# Mutational analysis of an antibody Fv against a RelE/ParE family toxin

The target was a RelE/ParE family toxin from a Xanthomonadaceae toxin-antitoxin system.

Target sequence: MKPAHWRPLARSDAEEAAAWYGEQGGPALELAFADALESATKTIARHPAIGSSRHAALLKLQDMRFWPLKGFPYLIFYVERETHVDLWRVLHAQRDIPAWMQESM

Starting Fv, numbered sequentially along each chain: VH: QITLKESGPTLVKPTQTLTLTCTFSGFSLSTLGVVLSWIRQPPGKALEWLASILYNGTTYYNPSLKSRLTVTKDTSKNQVVLTMTNMDPVDTATYYCAREENISYGYWGQGTLVTVSS VL: DIQMTQSPSSLSTSVGDRVTITCRASQDIKDDVAWYQQKPGKAPKLLIYDAKKLQSGVASRFSGSGSGTDFTFTISSLQPEDVATYFCQQTKDRASTFGQGTKLEIK

The predicted pose of the binder on its target:
Amino acid sequence: MKPAHWRPLARSDAEEAAAWYGEQGGPALELAFADALESATKTIARHPAIGSSRHAALLKLQDMRFWPLKGFPYLIFYVERETHVDLWRVLHAQRDIPAWMQESM
Amino acid sequence: QITLKESGPTLVKPTQTLTLTCTFSGFSLSTLGVVLSWIRQPPGKALEWLASILYNGTTYYNPSLKSRLTVTKDTSKNQVVLTMTNMDPVDTATYYCAREENISYGYWGQGTLVTVSS
Amino acid sequence: DIQMTQSPSSLSTSVGDRVTITCRASQDIKDDVAWYQQKPGKAPKLLIYDAKKLQSGVASRFSGSGSGTDFTFTISSLQPEDVATYFCQQTKDRASTFGQGTKLEIK
């Protein structure tokens, strides 16, 4: 496995999304989002190649992959490195990402 | 309903190559995030992970056995194939294919006992 | 390689009793432990994942606890159908390792 390293913007993305779910559905929903995020990061760390790389070339983001959160409309964007994975963004699939990119998912 | 089933020879002689097929239903190997693994259990002993194959064709092998193992897939037949070279009596075990769910093995085949003896 | 040391190796107890089985990891694996039940001649069945989470369709008498290196699997009230061998698994590394198993019997 390769441990996940959170880049500042990815951490901010995750904190903002969790806070939003906390506002919408209270602590239980915020915790459910955090659990989904942790599960997804464990999967990425265990299998760094599991994420889709479908649009990496179009986005000019070499080696960028993405992986969905189970039960939430969010994607983790990451890059596999030699000894770890870099978590770059945690984005809402419909609101924060172009529609043509969502169609590929 | 997700099912998996192992098939192949039950008796193999030392030095021969073992080929096992996992046939599955209820999902496609090309579905995003699918991970299938081969796991064996020698009689009376702990389970041992052998190899994994991801939906996108990426393969991983147990480092201690890597030179002897190959995993391939046939998505059109819903099959994954394990090949293990240079079999030895210590390789006698029940061989399972399994699918990950929540990073753990939530779906298992019934297993097939492979005996290696002259 | 992460070693999983499971104890006891066997256990004999009565229907209705509380059963406790432990696993110790050779290094900190946080909550990356799964527990399996295996009946003779059958494949393992996943009961618990992430140390404490109950797999869908698994009876609530099964539970897990622990974090770091020490993990416990519990059957709150043993039933006749629970006669089996139980295994822990570390799920931190893709090259997963399993405990040697605990054979559970009824007196």
């Amino acid at each position: 496995m390769k441990p996940a390293h959170w880049r500042p913007l990815a951490r901010s993305d995750a904190e903002e999304a969790a806070a939003w779910y906390g506002e919408q559905g209270g602590p239980a929903l915020e915790l459910a989002f955090a659990d989904a995020l942790e599960s997804a990061t464990k999967t990425i760390a265990r299998h760094p190649a599991i994420g889709s790389s479908r649009h990496a070339a179009l986005l000019k983001l070499q080696d960028m992959r993405f992986w969905p959160l189970k039960g939430f409309p969010y994607l983790i964007f990451y890059v596999e490195r030699e000894t770890h994975v870099d978590l770059w963004r945690v984005l809402h699939a419909q609101r924060d990402i172009p529609a043509w990119m969502q169609e590929s998912m | 309903q997700i099912t998996l089933k192992e098939s192949g020879p039950t008796l193999v002689k030392p030095t021969q190559t073992l080929t096992l097929t996992c046939t599955f239903s209820g999902f496609s190997l090309s579905t995003l995030g699918v991970v299938l693994s081969w796991i064996r259990q020698p009689p009376g002993k702990a389970l041992e992970w052998l190899a994994s194959i991801l939906y996108n064709g990426t393969t991983y092998y147990n480092p201690s056995l890597k030179s002897r193992l190959t995993v391939t897939k046939d998505t059109s037949k819903n099959q994954v194939v394990l090949t293990m070279t240079n079999m030895d009596p210590v390789d006698t075990a029940t061989y399972y294919c399994a699918r990950e769910e929540n990073i753990s093995y939530g779906y298992w085949g019934q297993g097939t006992l492979v005996t290696v003896s002259s | 390689d992460i070693q999983m040391t499971q104890s006891p190796s066997s256990l004999s107890t009565s229907v209705g009793d509380r059963v406790t089985i432990t696993c110790r990891a050779s290094q900190d694996i946080k909550d990356d432990v799964a527990w399996y039940q295996q009946k003779p001649g059958k494949a393992p069945k996943l009961l618990i994942y992430d140390a404490k989470k109950l797999q869908s369709g698994v009876a609530s008498r099964f539970s897990g606890s622990g974090s770091g290196t020490d993990f416990t699997f519990t059957i709150s009230s043993l039933q006749p159908e629970d006669v089996a061998t139980y295994f822990c698994q570390q799920t931190k590394d893709r090259a997963s390792t399993f405990g040697q198993g605990t054979k559970l019997e009824i007196k």

All structures, and all gains, losses and neutral effects on binding, were computed rather than measured.

## CDR-L3 and CDR-H1

The first trial introduced light-chain A95P in CDR-L3, where alanine had no stable contact with the target. The variant showed improved predicted binding and became the working design. Proline made no stable contact either, but neighbouring light-chain R94 exchanged packing on target H47 for a hydrogen bond and moved near the like-charged target R46. That target arginine lost its bonds to heavy-chain E100 and light-chain D93. Proline may have favourably constrained the loop, since these mixed changes did not clearly explain the gain.

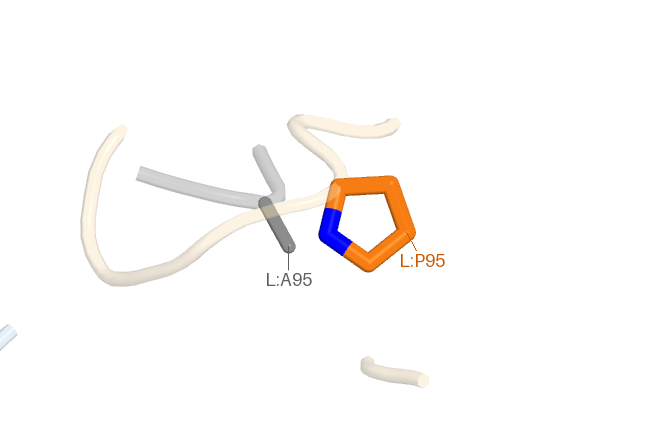
Light-chain A95P, with the old side chain gray and the new one orange; target residues, blue in close-ups, were too distant to draw. Each close-up shows one of several predicted models, with close polar atoms joined by dashes; the text counts only contacts that most of the models share.

Trial 2 combined heavy-chain L32T with light-chain T91D and R94Y. The CDR-H1 leucine had rested against target S52, W67 and P68, the threonine backbone had hydrogen-bonded to target R46, and the arginine had bonded to target H47 and the R46 backbone. The mutations produced far weaker predicted binding and were discarded. The complex could not be modelled reliably, which left the cause unresolved.

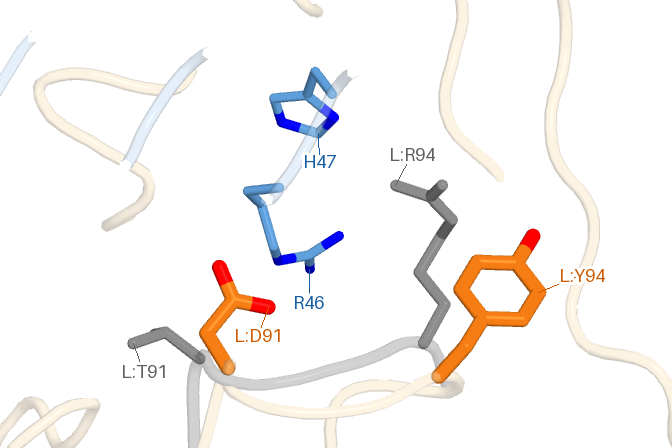
Light-chain R94Y and T91D, overlaid on the earlier design's pose beside target R46 and H47.

## CDR-H2 and the light-chain contacts

Trial 3 made heavy-chain Y55L in CDR-H2. The tyrosine had packed against target I50 and hydrogen-bonded to the backbone of target I50, G51 and S52. Predicted binding was impaired, so tyrosine stayed. Leucine formed no lasting contact, suggesting that hydrophobicity alone was insufficient here and that the target loop favoured a longer side chain able to bond to its backbone.

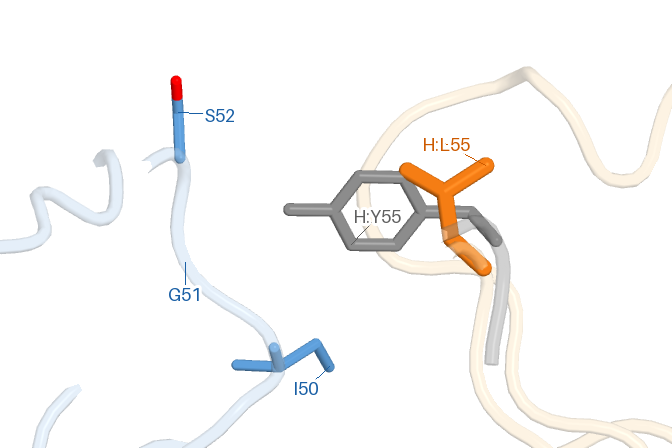
Heavy-chain Y55L beside target I50, G51 and S52.

Trial 4 replaced the same tyrosine through heavy-chain Y55W and added light-chain K92Y, where lysine had only grazed target M1 and R46. Predicted affinity improved, and both mutations entered the working design. Tryptophan kept the hydrogen bond to the target I50 backbone and packed against I50 and S52, while the new tyrosine lay against target M1. Both rings plausibly buried more surface, the indole without giving up a hydrogen-bond donor, but their contributions were not separated.

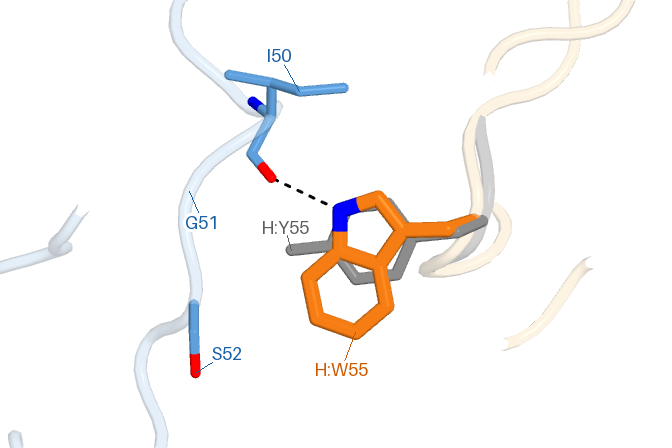
Heavy-chain Y55W beside target I50, G51 and S52.

Trial 5 paired light-chain D50L and Y92L, replacing a CDR-L2 aspartate salt-bridged to target K42 and the tyrosine on target M1. With these mutations, the binder was expected to bind less tightly, and neither was kept. Each leucine packed against its predecessor's partner. Nonpolar contact with a lysine was probably a poor substitute for a charge pair, although losing the aromatic ring may also have mattered.

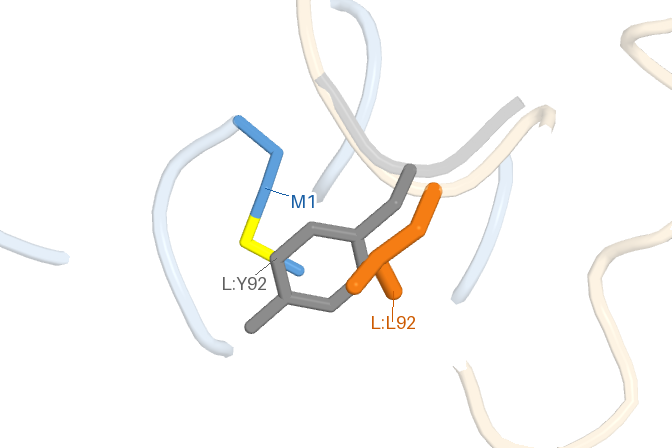
Light-chain Y92L beside target M1.

Trial 6 combined heavy-chain G33A and W55F with light-chain R94K. The glycine had brushed target I50 and W67, the tryptophan had engaged target I50 and S52, and the arginine had bonded to target R46 and H47. This binder was predicted to hold the target far worse than the working design and was dropped. Lysine reproduced the arginine's contacts and alanine packed against target W67, but phenylalanine made no stable contact and heavy-chain L32 lost target S52. New salt bridges to target K70 and E38 did not compensate. The missing donor at heavy-chain position 55 was a plausible cause, consistent with Y55L.

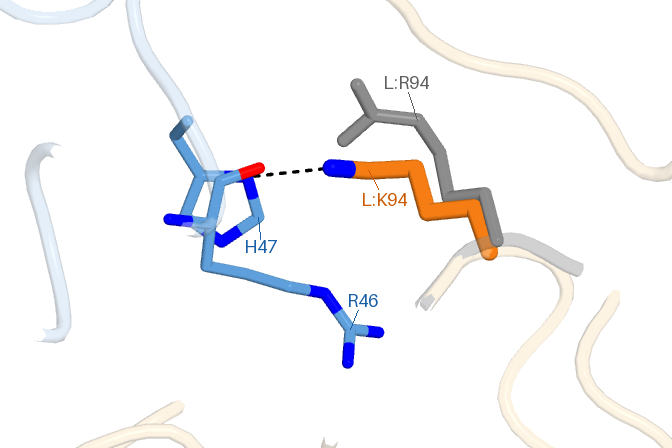
Light-chain R94K beside target R46 and H47.

## The surface from target K42 to W67

Trial 7 introduced heavy-chain V35I, N56D and E100D. The CDR-H1 valine and CDR-H3 glutamate had both packed against target H47, the glutamate also hydrogen-bonding to it, while the asparagine had bonded to the target A49 backbone. The variant showed greatly reduced predicted binding and was rejected. No reliable complex emerged. Although conservative, the mutations added bulk, removed a donor and shortened an acid, respectively, and any of these could have disturbed a close fit.

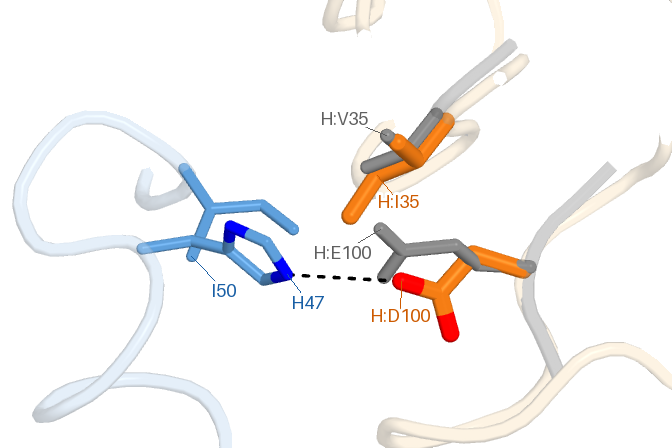
Heavy-chain V35I and E100D with target H47 and I50.

Trial 8 made heavy-chain L32S, at the leucine covering target S52, W67 and P68, and light-chain T91N, at the threonine whose backbone bonded to target R46. The pair produced much weaker computed binding and was not retained. Asparagine preserved the backbone bond, but serine only skimmed target W67. Lost hydrophobic packing was the likelier cause, and new CDR-H3 bonds to target K70 and S39 did not offset the decline.

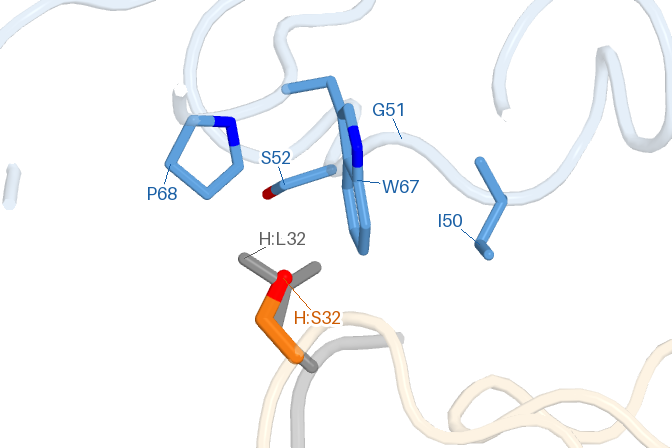
Heavy-chain L32S facing target S52, W67, P68 and nearby residues.

Trial 9 enlarged two side chains through heavy-chain L54F and I103Y. The leucine had contacted target A49 and I50, and the CDR-H3 isoleucine had lain on the target helix at K42, T43 and R46. Modelled binding was impaired, and the working design stood. Phenylalanine added contact with target H47, while tyrosine packed on target R46 and H47 but left K42 and T43. Light-chain D32 gained a salt bridge to target R46, but light-chain T91 and R94 lost their hydrogen bonds to it, and heavy-chain V35 lost target H47. The rings may have crowded this region.

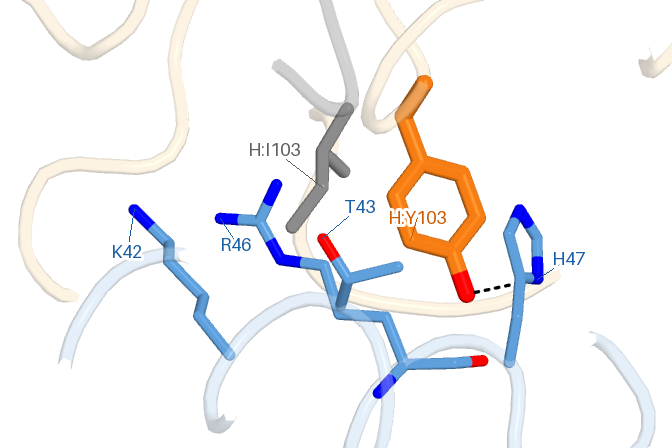
Heavy-chain I103Y beside target K42, T43, R46 and H47.

Trial 10 combined heavy-chain G33L, at the glycine bordering target I50 and W67, with light-chain D31G. This CDR-L1 aspartate had formed a salt bridge with target K42 while lying near the like-charged target E38. Predicted affinity was severely compromised, and both mutations were discarded. The binder could not be placed with confidence, so a clash from leucine and loss of the salt bridge remained only possible explanations.

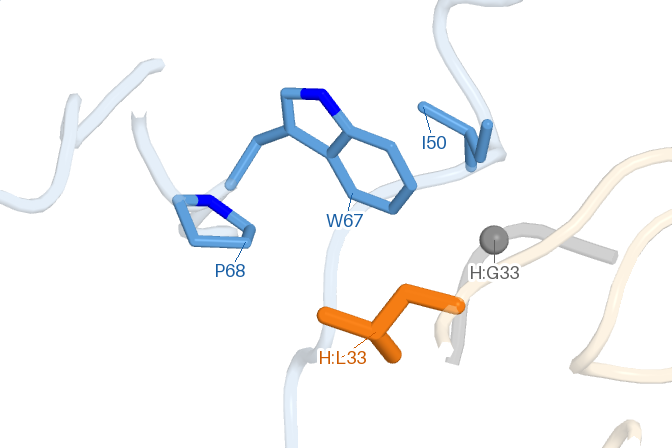
Heavy-chain G33L with target I50, W67 and P68.

Trial 11 tested heavy-chain V35N alone, replacing the valine against target H47. The binder was expected to bind far less tightly, so valine was retained. Asparagine made only glancing contact with target H47 and I50. Nearby, heavy-chain W55 and N56 gained contacts, whereas heavy-chain L32 and L54 lost their packing on target S52 and A49, respectively. A polar amide probably suited this site poorly, giving up water without finding a hydrogen-bond partner on the target.

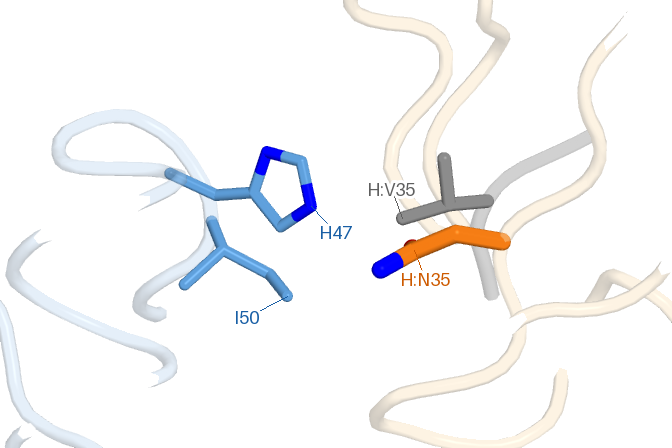
Heavy-chain V35N beside target H47 and I50.

## CDR-H1 and CDR-H2 along the target loop

Trial 12 combined heavy-chain L32F and Y60E with light-chain R94T. The leucine had packed against target S52, W67 and P68, and the CDR-H2 tyrosine had scarcely reached target A49. The arginine had bonded to target H47 and the R46 backbone, close to the positive charge of R46. The binder bearing these mutations was predicted to hold the target better than the working design and replaced it.

Phenylalanine kept the leucine's contacts and added target G51, glutamate hydrogen-bonded to target H47, and threonine hydrogen-bonded to target R46. Broader packing, a new partner for the histidine and relief of charge repulsion could each have contributed.

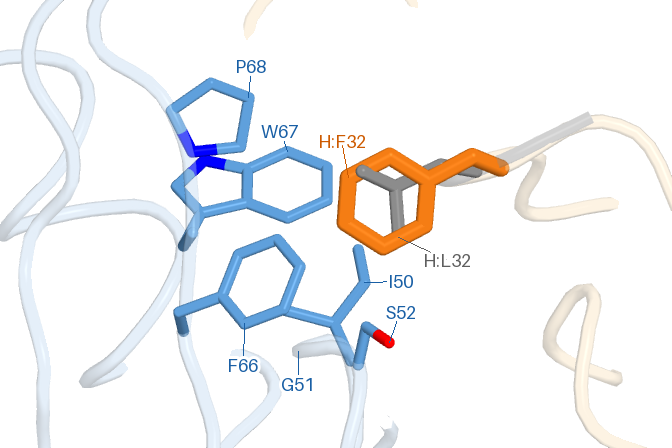
Heavy-chain L32F facing target G51, S52, W67, P68 and nearby residues.

Trial 13 introduced heavy-chain V35K and T58F, at residues that had packed against target H47 and A49, respectively. The variant showed sharply reduced predicted binding and was set aside. Its placement was too uncertain to assign contacts. A long, charged residue at heavy-chain position 35 was a reasonable suspect given V35N, but the bulk of phenylalanine could not be excluded.

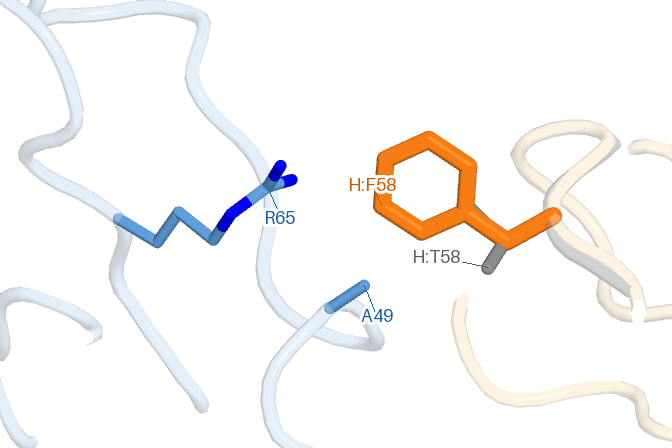
Heavy-chain T58F, overlaid on the earlier design's pose beside target A49 and R65.

Trial 14 restored three starting residues through heavy-chain F32L, W55Y and E60Y. The outgoing phenylalanine had covered target G51, S52, W67 and P68, the tryptophan had engaged target I50 and S52, and the glutamate had bonded to target H47. The reversions produced weaker predicted binding and were not adopted. Heavy-chain Y55 regained its backbone bonds to target G51 and S52, but packing on that loop decreased and position 60 lost its bond to target H47. At least one of the three outgoing residues therefore appeared to contribute.

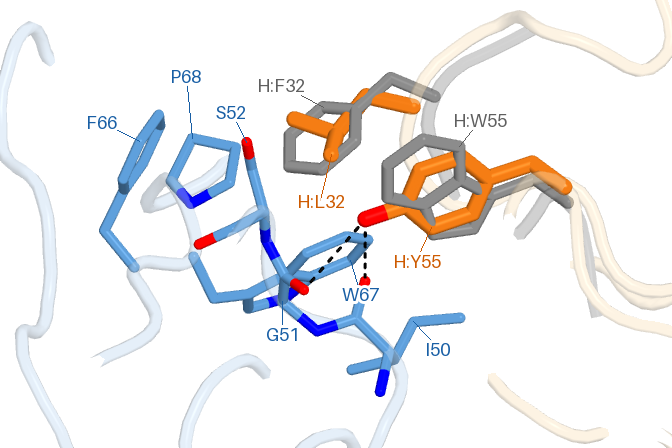
Heavy-chain F32L and W55Y with target I50 to S52 and F66 to P68.

Trial 15 made heavy-chain F32I alone, replacing the ring that spanned target G51, S52, W67 and P68. Computed binding was impaired, and phenylalanine remained. Isoleucine kept only target W67, and heavy-chain I103 lost its packing on target K42. The shorter, branched side chain apparently could not cover the patch, despite being hydrophobic.

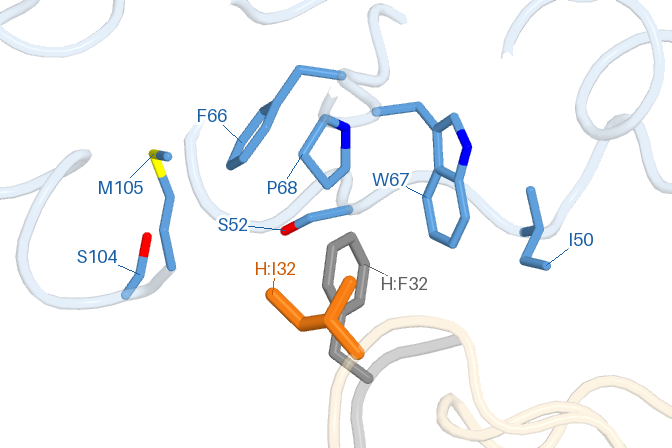
Heavy-chain F32I facing target S52, W67, P68 and surrounding residues.

## The flanks of CDR-H1, CDR-H3 and CDR-L1

Trial 16 introduced heavy-chain V34T in CDR-H1, where valine had no persistent target contact. Predicted affinity was essentially unaltered, and the mutation was not carried forward. Threonine also stayed clear of the target, and its similar shape probably left the loop undisturbed.

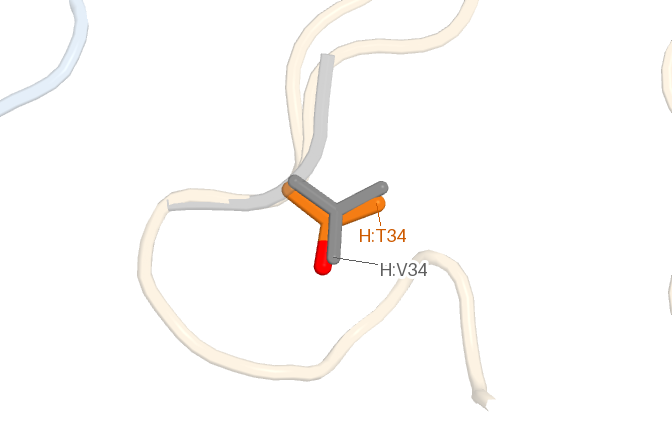
Heavy-chain V34T, with no target residue near enough to draw.

Trial 17 combined heavy-chain Y105F and G106A in CDR-H3 with light-chain V33L in CDR-L1. None of the original residues had steadily touched the target. The binder was expected to bind about as tightly as before, and the working design was left unchanged. The replacements likewise lay off the interface, which probably explained the neutral result, although heavy-chain E60 gained packing against target H47.

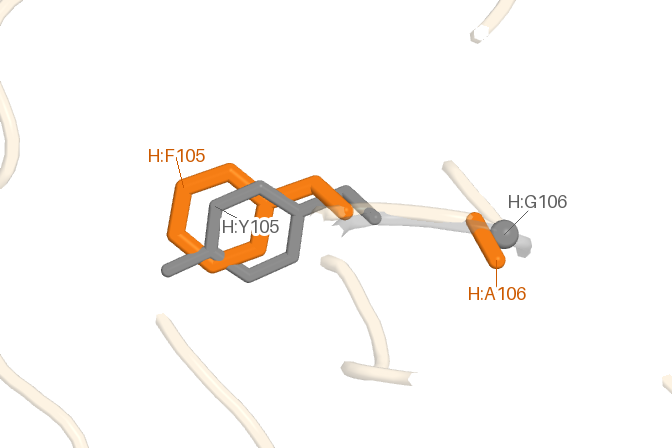
Heavy-chain Y105F and G106A, with no target residue near enough to draw.

## The interface as a whole

The best design came from trial 12 and carried heavy-chain L32F, Y55W and Y60E with light-chain K92Y, R94T and A95P. Its predicted binding was far better than that of the starting Fv, and its interface was modelled with confidence.

Final sequence: VH: QITLKESGPTLVKPTQTLTLTCTFSGFSLSTFGVVLSWIRQPPGKALEWLASILWNGTTEYNPSLKSRLTVTKDTSKNQVVLTMTNMDPVDTATYYCAREENISYGYWGQGTLVTVSS VL: DIQMTQSPSSLSTSVGDRVTITCRASQDIKDDVAWYQQKPGKAPKLLIYDAKKLQSGVASRFSGSGSGTDFTFTISSLQPEDVATYFCQQTYDTPSTFGQGTKLEIK

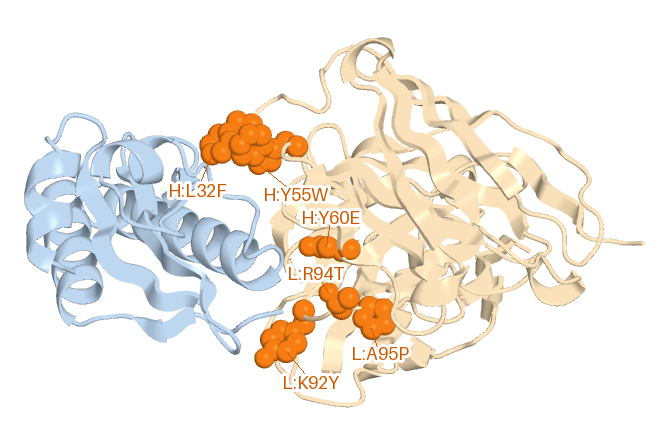
The final complex, with the target pale blue, the binder pale orange and side chains differing from the start as orange spheres.

The predictions favoured large aromatic residues at two heavy-chain positions. Phenylalanine at 32 covered target G51, S52, W67 and P68, and every variant with a smaller residue substituted there fared worse. Position 55 was best served by a ring with a donor for the target I50 backbone, tryptophan in the best design, whereas leucine and phenylalanine lost contact.

Around target H47, the favoured arrangement was a compact, nonpolar heavy-chain V35 with heavy-chain E60 and E100 as hydrogen-bond partners. Heavy-chain L54, N56 and T58 lined the target loop at A49 and I50, and heavy-chain I103 fitted the helix. Acidic light-chain D31, D32 and D50 surrounded target K42, light-chain Y92 and D93 met target M1, and uncharged light-chain T94 bonded to target R46, with the adjacent proline probably shaping CDR-L3.

The predictions argued against a polar residue at heavy-chain position 35. On the less direct evidence of combined mutations, they also disfavoured added bulk at heavy-chain positions 33, 54, 58 and 103, and removal of the light-chain acids paired with target K42.